User: Which surface of this MliC family protein from Silvimonas does the nanobody cover?

Target: MLHLAQKALVTGLLALPALAWATPEQINGRYECANGQAFTVQSNAEMSHVRIRYAYRILDLAQTPVASGAAWGDGEWLWHSKGADSFLEHDGNMIAFECHKVAD

Starting nanobody: QVQLVESGGGLVQAGGSLRLSCAASGYTFSEYNMGWYRQAPGKERELVAGISAIGGSTYYADSVKGRFTISRDNAKNTVYLQMNSLKPEDTAVYYCAAGKFRRGSADYWGQGTQVTVSS

Folding the sequences together gives this model.
Amino acid sequence: MLHLAQKALVTGLLALPALAWATPEQINGRYECANGQAFTVQSNAEMSHVRIRYAYRILDLAQTPVASGAAWGDGEWLWHSKGADSFLEHDGNMIAFECHKVAD
Amino acid sequence: QVQLVESGGGLVQAGGSLRLSCAASGYTFSEYNMGWYRQAPGKERELVAGISAIGGSTYYADSVKGRFTISRDNAKNTVYLQMNSLKPEDTAVYYCAAGKFRRGSADYWGQGTQVTVSS
């Protein structure tokens, strides 16, 4: 019963492959920010959730609608990414400015 | 040729206010993050405030949060820093910066404007 509704929604969205050139490998990794903050990002396969390790915190964030780019949040924390640029907010206050994934 | 020109610095008493301006030219202003850095004598340059090209979201260092406000006017290619409730600790040269920001580094920098807050 619950599984049928979830499967139908997920399956219907997979028909947009032109927007799905992104993979977890493209966003997973360490990020460094202009204000000296740093964190790591690890997404699930669907990129509907990310786990962010920031300081000694673990943030489990779900994808959230935004006008441009992509964002993940839990009502307190928000990670917003567009192209190579991103930022991290807590309670609507940006705490990490201009964050970029670093090479290995 | 990219230019960033700061103005609005000066001498002000503690508790006072100043508004800094940074006029930008030579690049597509709306596509870059903009920021204000400051450097006091003997200290490292620090990012004080930033404004993101992603939706105009703003960043403030803890030391200025609630007192300083960054804004941008894309029609005038200008970024502003409104500084209220100024403290002697805010005394520094303030620099406008554009582009990628990391640990005191940016693509383009202004020449700086002095802000001096007397007690």

Reply: It covers strands bearing the target's His80, Lys82, Asp85, Phe87, Glu89 and Met94, and loops bearing Ala34, Asn35, Phe97 and Glu98. Numbering is sequential along each chain, not an antibody scheme. All structures and outcomes here are computed, with no binding measurements behind them.

User: What do the nanobody edits Tyr59→Trp and Phe101→Trp do in the first trial?

Reply: The modelled interaction gets weaker. In CDR2, Trp59 keeps tyrosine's contacts with target Asn35, Met94 and Phe97 and adds Ile95. In CDR3, Trp101 gains a backbone hydrogen bond to target His100 but loses Phe97. Binder Ser57 gains a hydrogen bond to target Glu89, while binder Ile54 leaves target Asp85. Neither edit can be blamed individually.

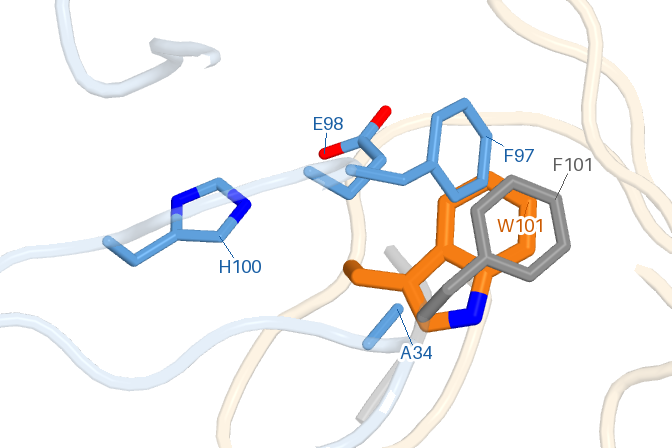
Phe101→Trp near Ala34, Phe97, Glu98 and His100, with the old side chain gray, the new one orange and target residues blue. In every panel, a dashed line is a polar contact in that particular model; the discussion ignores those that don't recur across predictions.

User: And Phe101→Gly alone?

Reply: The calculation strongly disfavors it and finds no reliable pose. Glycine removes the ring lying against target Ala34, Phe97 and Glu98, which suggests that the starting loop needs that packing or a less flexible backbone.

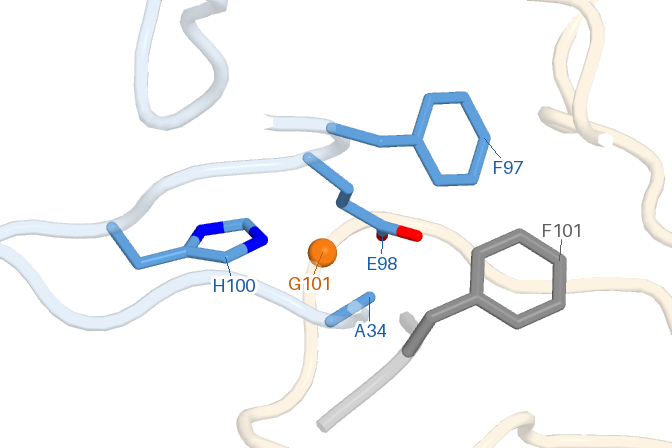
Phe101→Gly overlaid on the earlier pose, near target Ala34, Phe97 and Glu98.

User: What about Ser57→Thr with Tyr59→Arg?

Reply: By the model, binding is far less likely, and the placement is uncertain. Ser57 originally rests on target Phe87. Arginine may be a poor substitute for a ring beside the target's nonpolar Met94 and Phe97, though threonine could also contribute.

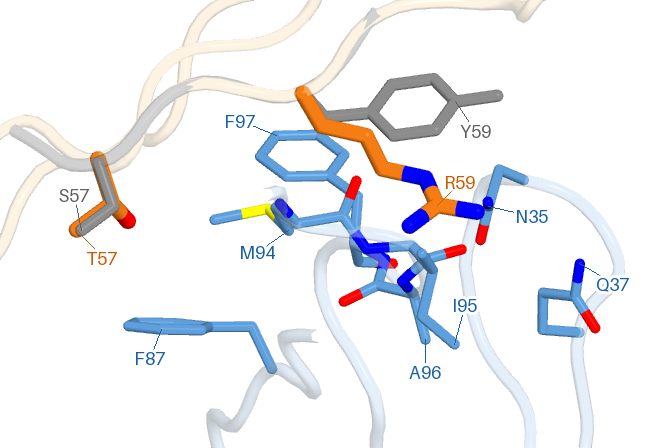
Ser57→Thr and Tyr59→Arg overlaid on the earlier pose, near target Phe87, Met94 and Phe97.

User: And Tyr59→Arg with Ile51→Thr?

Reply: This pair is also heavily disfavored by the calculation, with no dependable pose. Ile51 in CDR2 only grazes target Phe97, so suspicion falls on the shared arginine, although it is never tested alone.

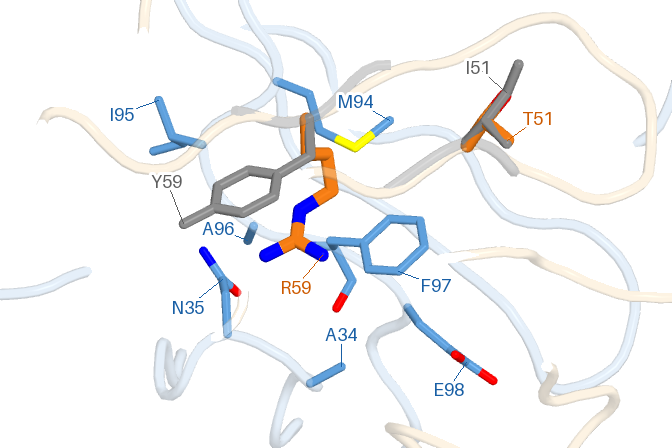
Ile51→Thr and Tyr59→Arg overlaid on the earlier pose, near target Asn35, Met94 and Phe97.

User: How does Ile54→Val fare?

Reply: It weakens the modelled interaction, leaving the starting nanobody as the best design so far. Isoleucine spans target His80, Lys82, Asp85 and Phe87, while the shorter valine reaches only His80 and Phe87. The lost reach probably matters, even though binder Ser57 gains its bond to target Glu89.

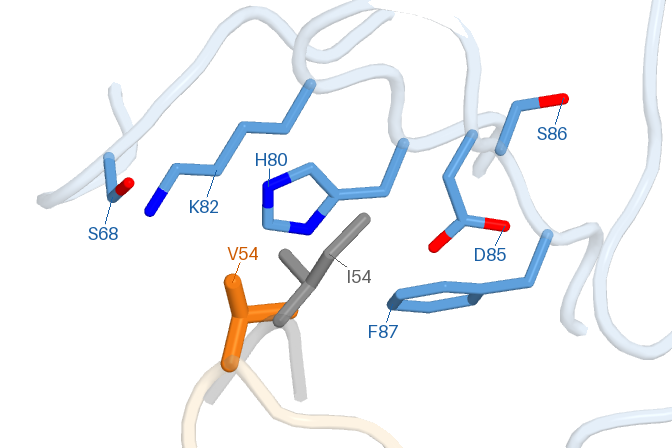
Ile54→Val beside target His80, Lys82, Asp85 and Phe87.

User: What happens with Ile51→Val and Thr58→Met?

Reply: The modelled interaction gets stronger, and both edits carry forward. Before and after, these CDR2 positions only brush target Phe97 and Met94, respectively. The effect may be indirect: binder Ser52 now meets target Phe87, and binder Ser57 bonds to target Glu89. That bond also appears in disfavored variants, so it is not sufficient by itself.

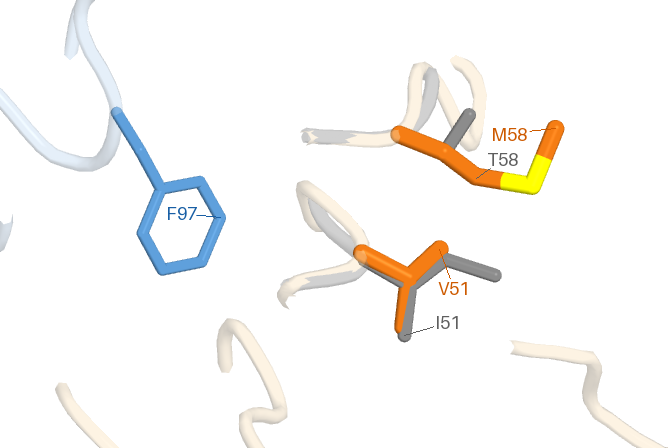
Ile51→Val and Thr58→Met with target Phe97.

User: On that design, what about Ile54→Val with Phe101→Gly?

Reply: Predicted binding is much weaker, and no pose is trustworthy. Valine shortens the side chain spanning target His80, Lys82, Asp85 and Phe87. Phe101 only skims target His100 in the best design so far, so lost ring contacts explain little here.

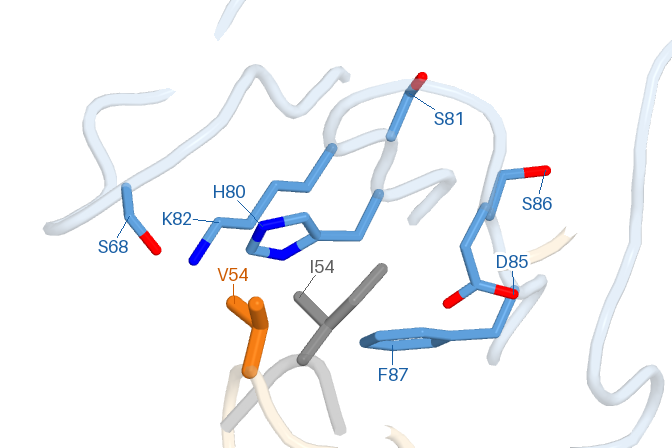
Ile54→Val among target His80, Lys82, Asp85 and Phe87.

User: And Tyr59→Trp with Lys100→Tyr?

Reply: The calculation disfavors them. Trp59 again adds target Ile95. In CDR3, Tyr100 lies against target His100, whereas lysine hardly reaches target Glu98. The added contacts do not explain the decline.

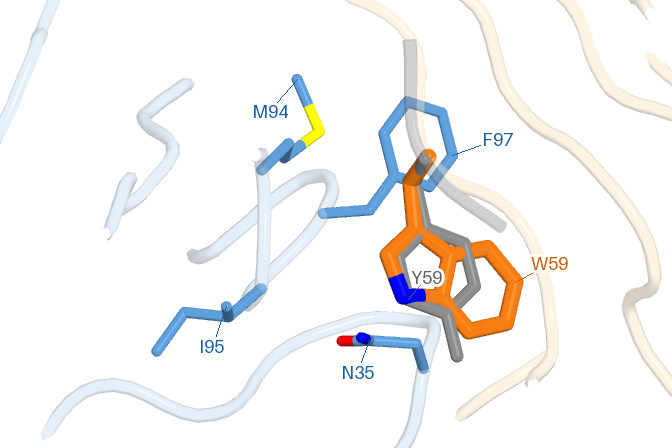
Tyr59→Trp beside target Asn35, Met94, Ile95 and Phe97.

User: What comes of Ile54→Val with Gly55→Thr?

Reply: The modelled interaction is essentially unchanged, so the pair is not kept. Val54 retains only target Lys82, while Thr55 covers target His80 and Phe87, replacing a glycine with no consistent contact. A gain may be cancelling a loss.

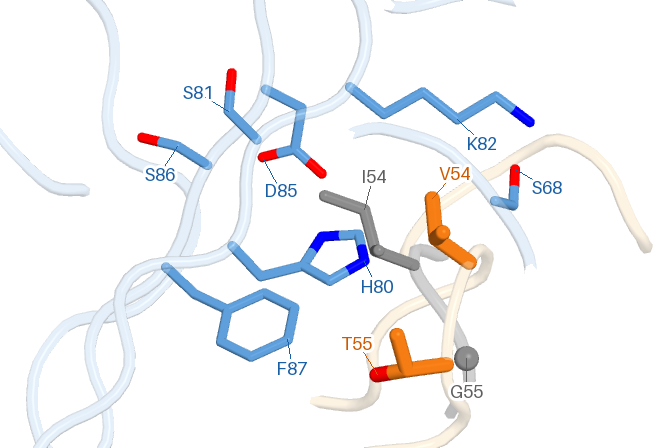
Ile54→Val and Gly55→Thr near target His80, Lys82 and Phe87.

User: And Gly55→Thr by itself?

Reply: It is favored by the calculation and joins the best design so far. Threonine again lies against target His80 and Phe87, plausibly giving those rings a surface that glycine cannot offer. Comparison with the previous trial also supports keeping the binder's Ile54.

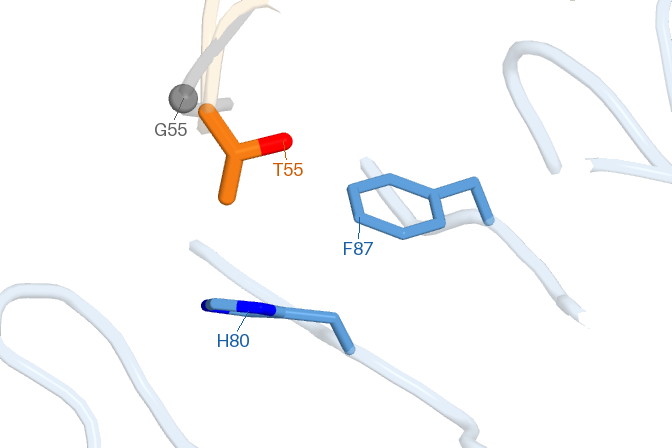
Gly55→Thr beside target His80 and Phe87.

User: What about Asn33→Thr with Ser57→Glu?

Reply: The model makes binding much less likely and cannot settle on a pose. Asn33 in CDR1 hydrogen-bonds to target Asp85 and Glu98, which threonine may be too short to do. Glu57 would put a negative charge where serine bonds to the target's acidic Glu89. Either could be responsible.

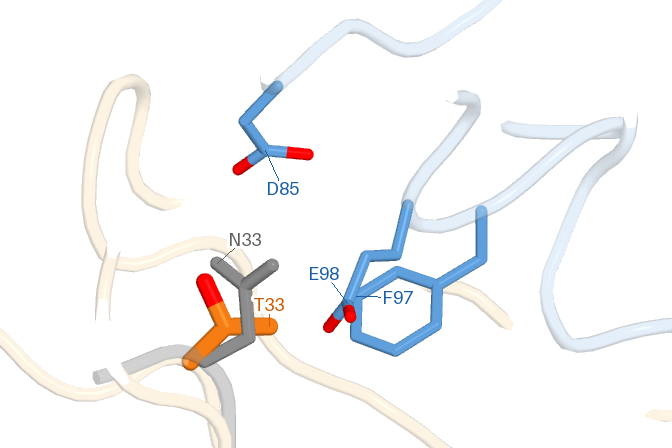
Asn33→Thr overlaid on the earlier pose, near target Asp85, Phe97 and Glu98.

User: How does Ser57→Leu do?

Reply: Predicted binding weakens sharply, with no convincing pose. Leucine has no hydroxyl to offer target Glu89 and adds bulk, so this spot seems to suit a small polar residue.

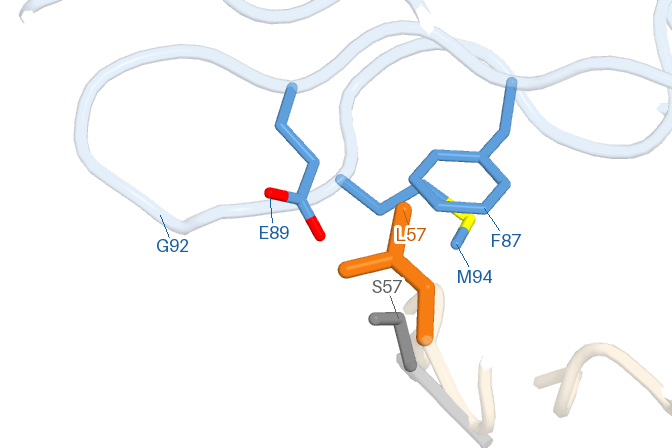
Ser57→Leu overlaid on the earlier pose, near target Phe87, Glu89 and Met94.

User: And Lys100→Thr with Phe101→Gly?

Reply: By the model, this design is more likely to bind, and both edits stay. Thr100 lightly touches target Asp85 as well as Glu98. Gly101 trades phenylalanine's backbone bond to target Glu98 for glancing contacts with target Ala84, Asp85, Glu98, Cys99 and His100. Binder Tyr59 also gains target Ile95. Since Gly101 is disfavored earlier, its effect seems to depend on context, perhaps because Thr100 or the CDR2 edits let the loop settle differently.

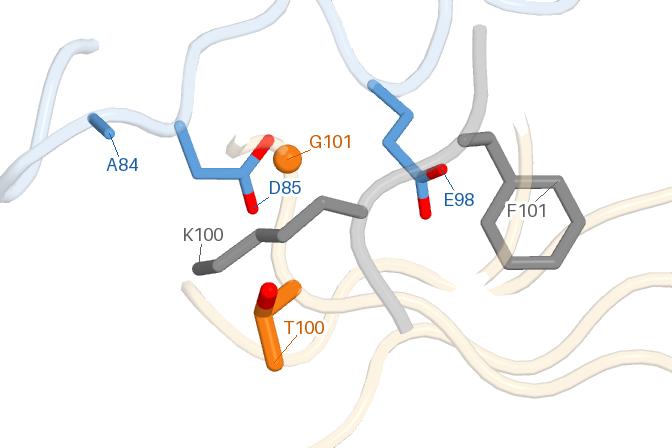
Lys100→Thr and Phe101→Gly near target Ala84, Asp85 and Glu98, with the old binder overlaid on the new pose.

User: What do Ile54→Arg and Tyr59→Leu give?

Reply: They give a far weaker modelled interaction. Arg54 forms a salt bridge with target Asp85 but loses His80. Leu59 swaps target Phe97 for Ala96 and lacks the hydrogen bond that tyrosine now makes to target Asn35. The new charge pair apparently cannot compensate.

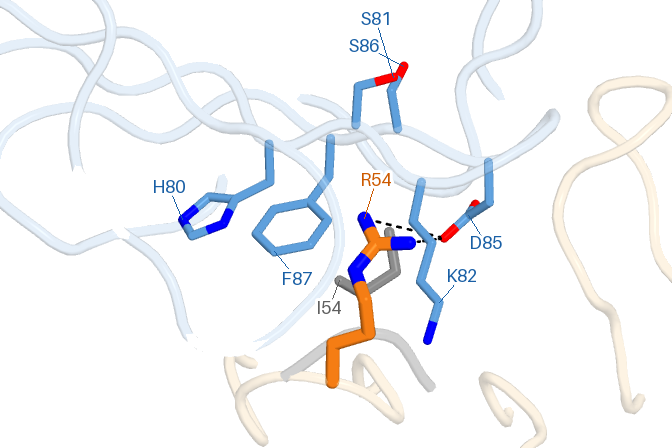
Ile54→Arg beside target His80, Lys82, Asp85 and Phe87.

User: And Ile54→Leu with Tyr59→Leu?

Reply: The calculation strongly disfavors this pair too. Leu54 loses target His80 and Asp85, suggesting that shape matters as well as size. Leu59 keeps tyrosine's packing partners but not its bond to target Asn35. New contacts from binder Ser57 to target Met94 and binder Arg102 to target Ala84 do not rescue it.

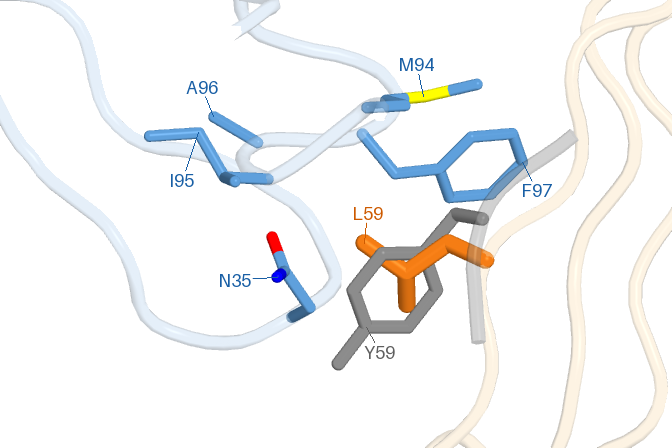
Tyr59→Leu beside target Asn35, Met94, Ile95 and Phe97.

User: What about Gly99→Glu with Arg102→Lys?

Reply: Binding becomes far less likely by the model, with no reliable placement. Both original CDR3 residues make only faint contact, Gly99 with target Glu98 and Arg102 with target Ala84 and His100. The new glutamate might repel target Glu98 or strain the loop.

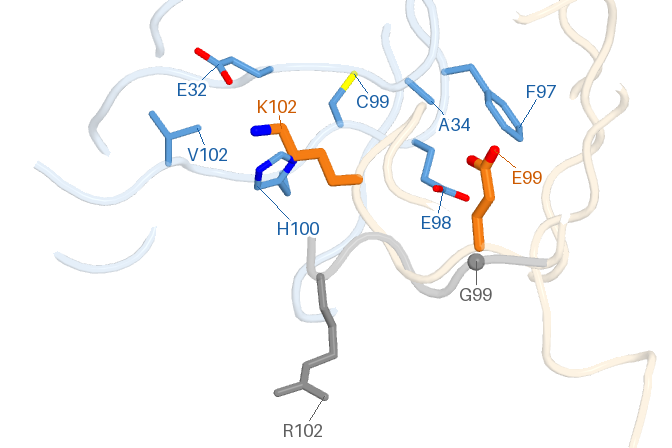
Gly99→Glu and Arg102→Lys overlaid on the earlier pose, near target Phe97, Glu98 and His100.

User: And Met58→Trp with Tyr59→Thr?

Reply: The modelled interaction weakens. Position 58 still only grazes target Met94. Thr59 bonds to that residue's backbone but loses target Asn35 and Ile95, probably for lack of reach. Binder Leu47 also loses target Ala34, and binder Ser57 its bond to target Glu89.

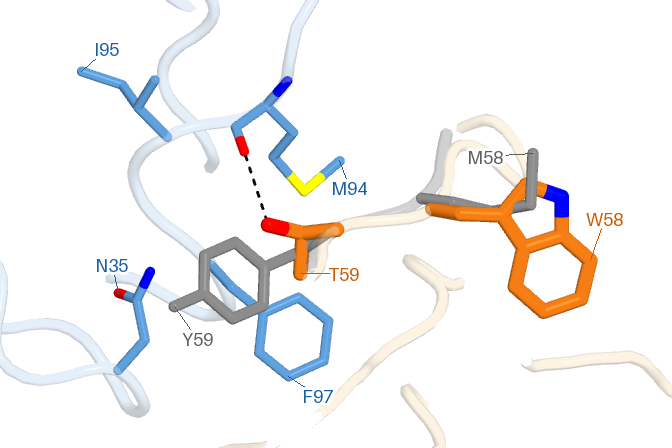
Met58→Trp and Tyr59→Thr near target Asn35, Met94, Ile95 and Phe97.

User: Which design is best overall?

Reply: The one carrying Ile51→Val, Gly55→Thr, Thr58→Met, Lys100→Thr and Phe101→Gly. The calculation strongly favors it over the start and predicts its interface with confidence.

Final nanobody: QVQLVESGGGLVQAGGSLRLSCAASGYTFSEYNMGWYRQAPGKERELVAGVSAITGSMYYADSVKGRFTISRDNAKNTVYLQMNSLKPEDTAVYYCAAGTGRRGSADYWGQGTQVTVSS

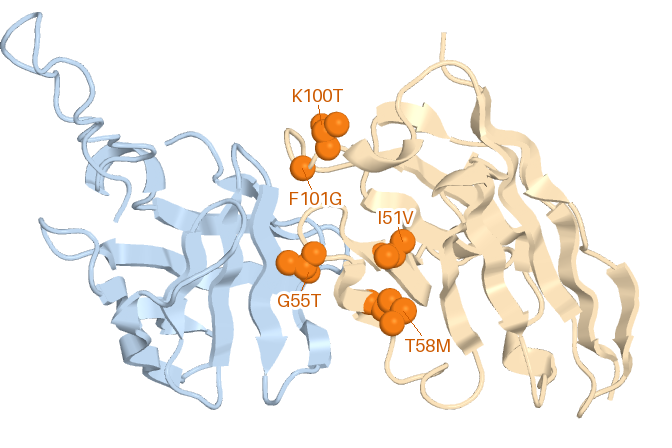
The whole final complex, with the target pale blue, the binder pale orange and side chains that differ from the start as orange spheres.

User: What does this target want from a binder?

Reply: The predictions favor an interface centred on CDR2. Binder Ile54 and Thr55 supply branched side chains over target His80 and Phe87, with binder Ser52 also against Phe87. Small, polar Ser57 bonds to target Glu89. Tyr59 offers a ring for target Met94, Ile95 and Phe97, plus a hydrogen bond to target Asn35.

Around these, the binder's polar Asn33 bonds to target Asp85 and Glu98, its nonpolar framework Leu47 covers target Ala34, Asn35 and Phe97, and its Arg103 makes a backbone bond to target His100.

On the binder, the predictions argue against shortening Ile54 or putting bulk at 57 and, from paired edits only, against replacing Tyr59 or placing acids near the target's glutamates. Gly101 is favored only alongside Thr100 in the edited CDR2 background, so those changes are best carried together.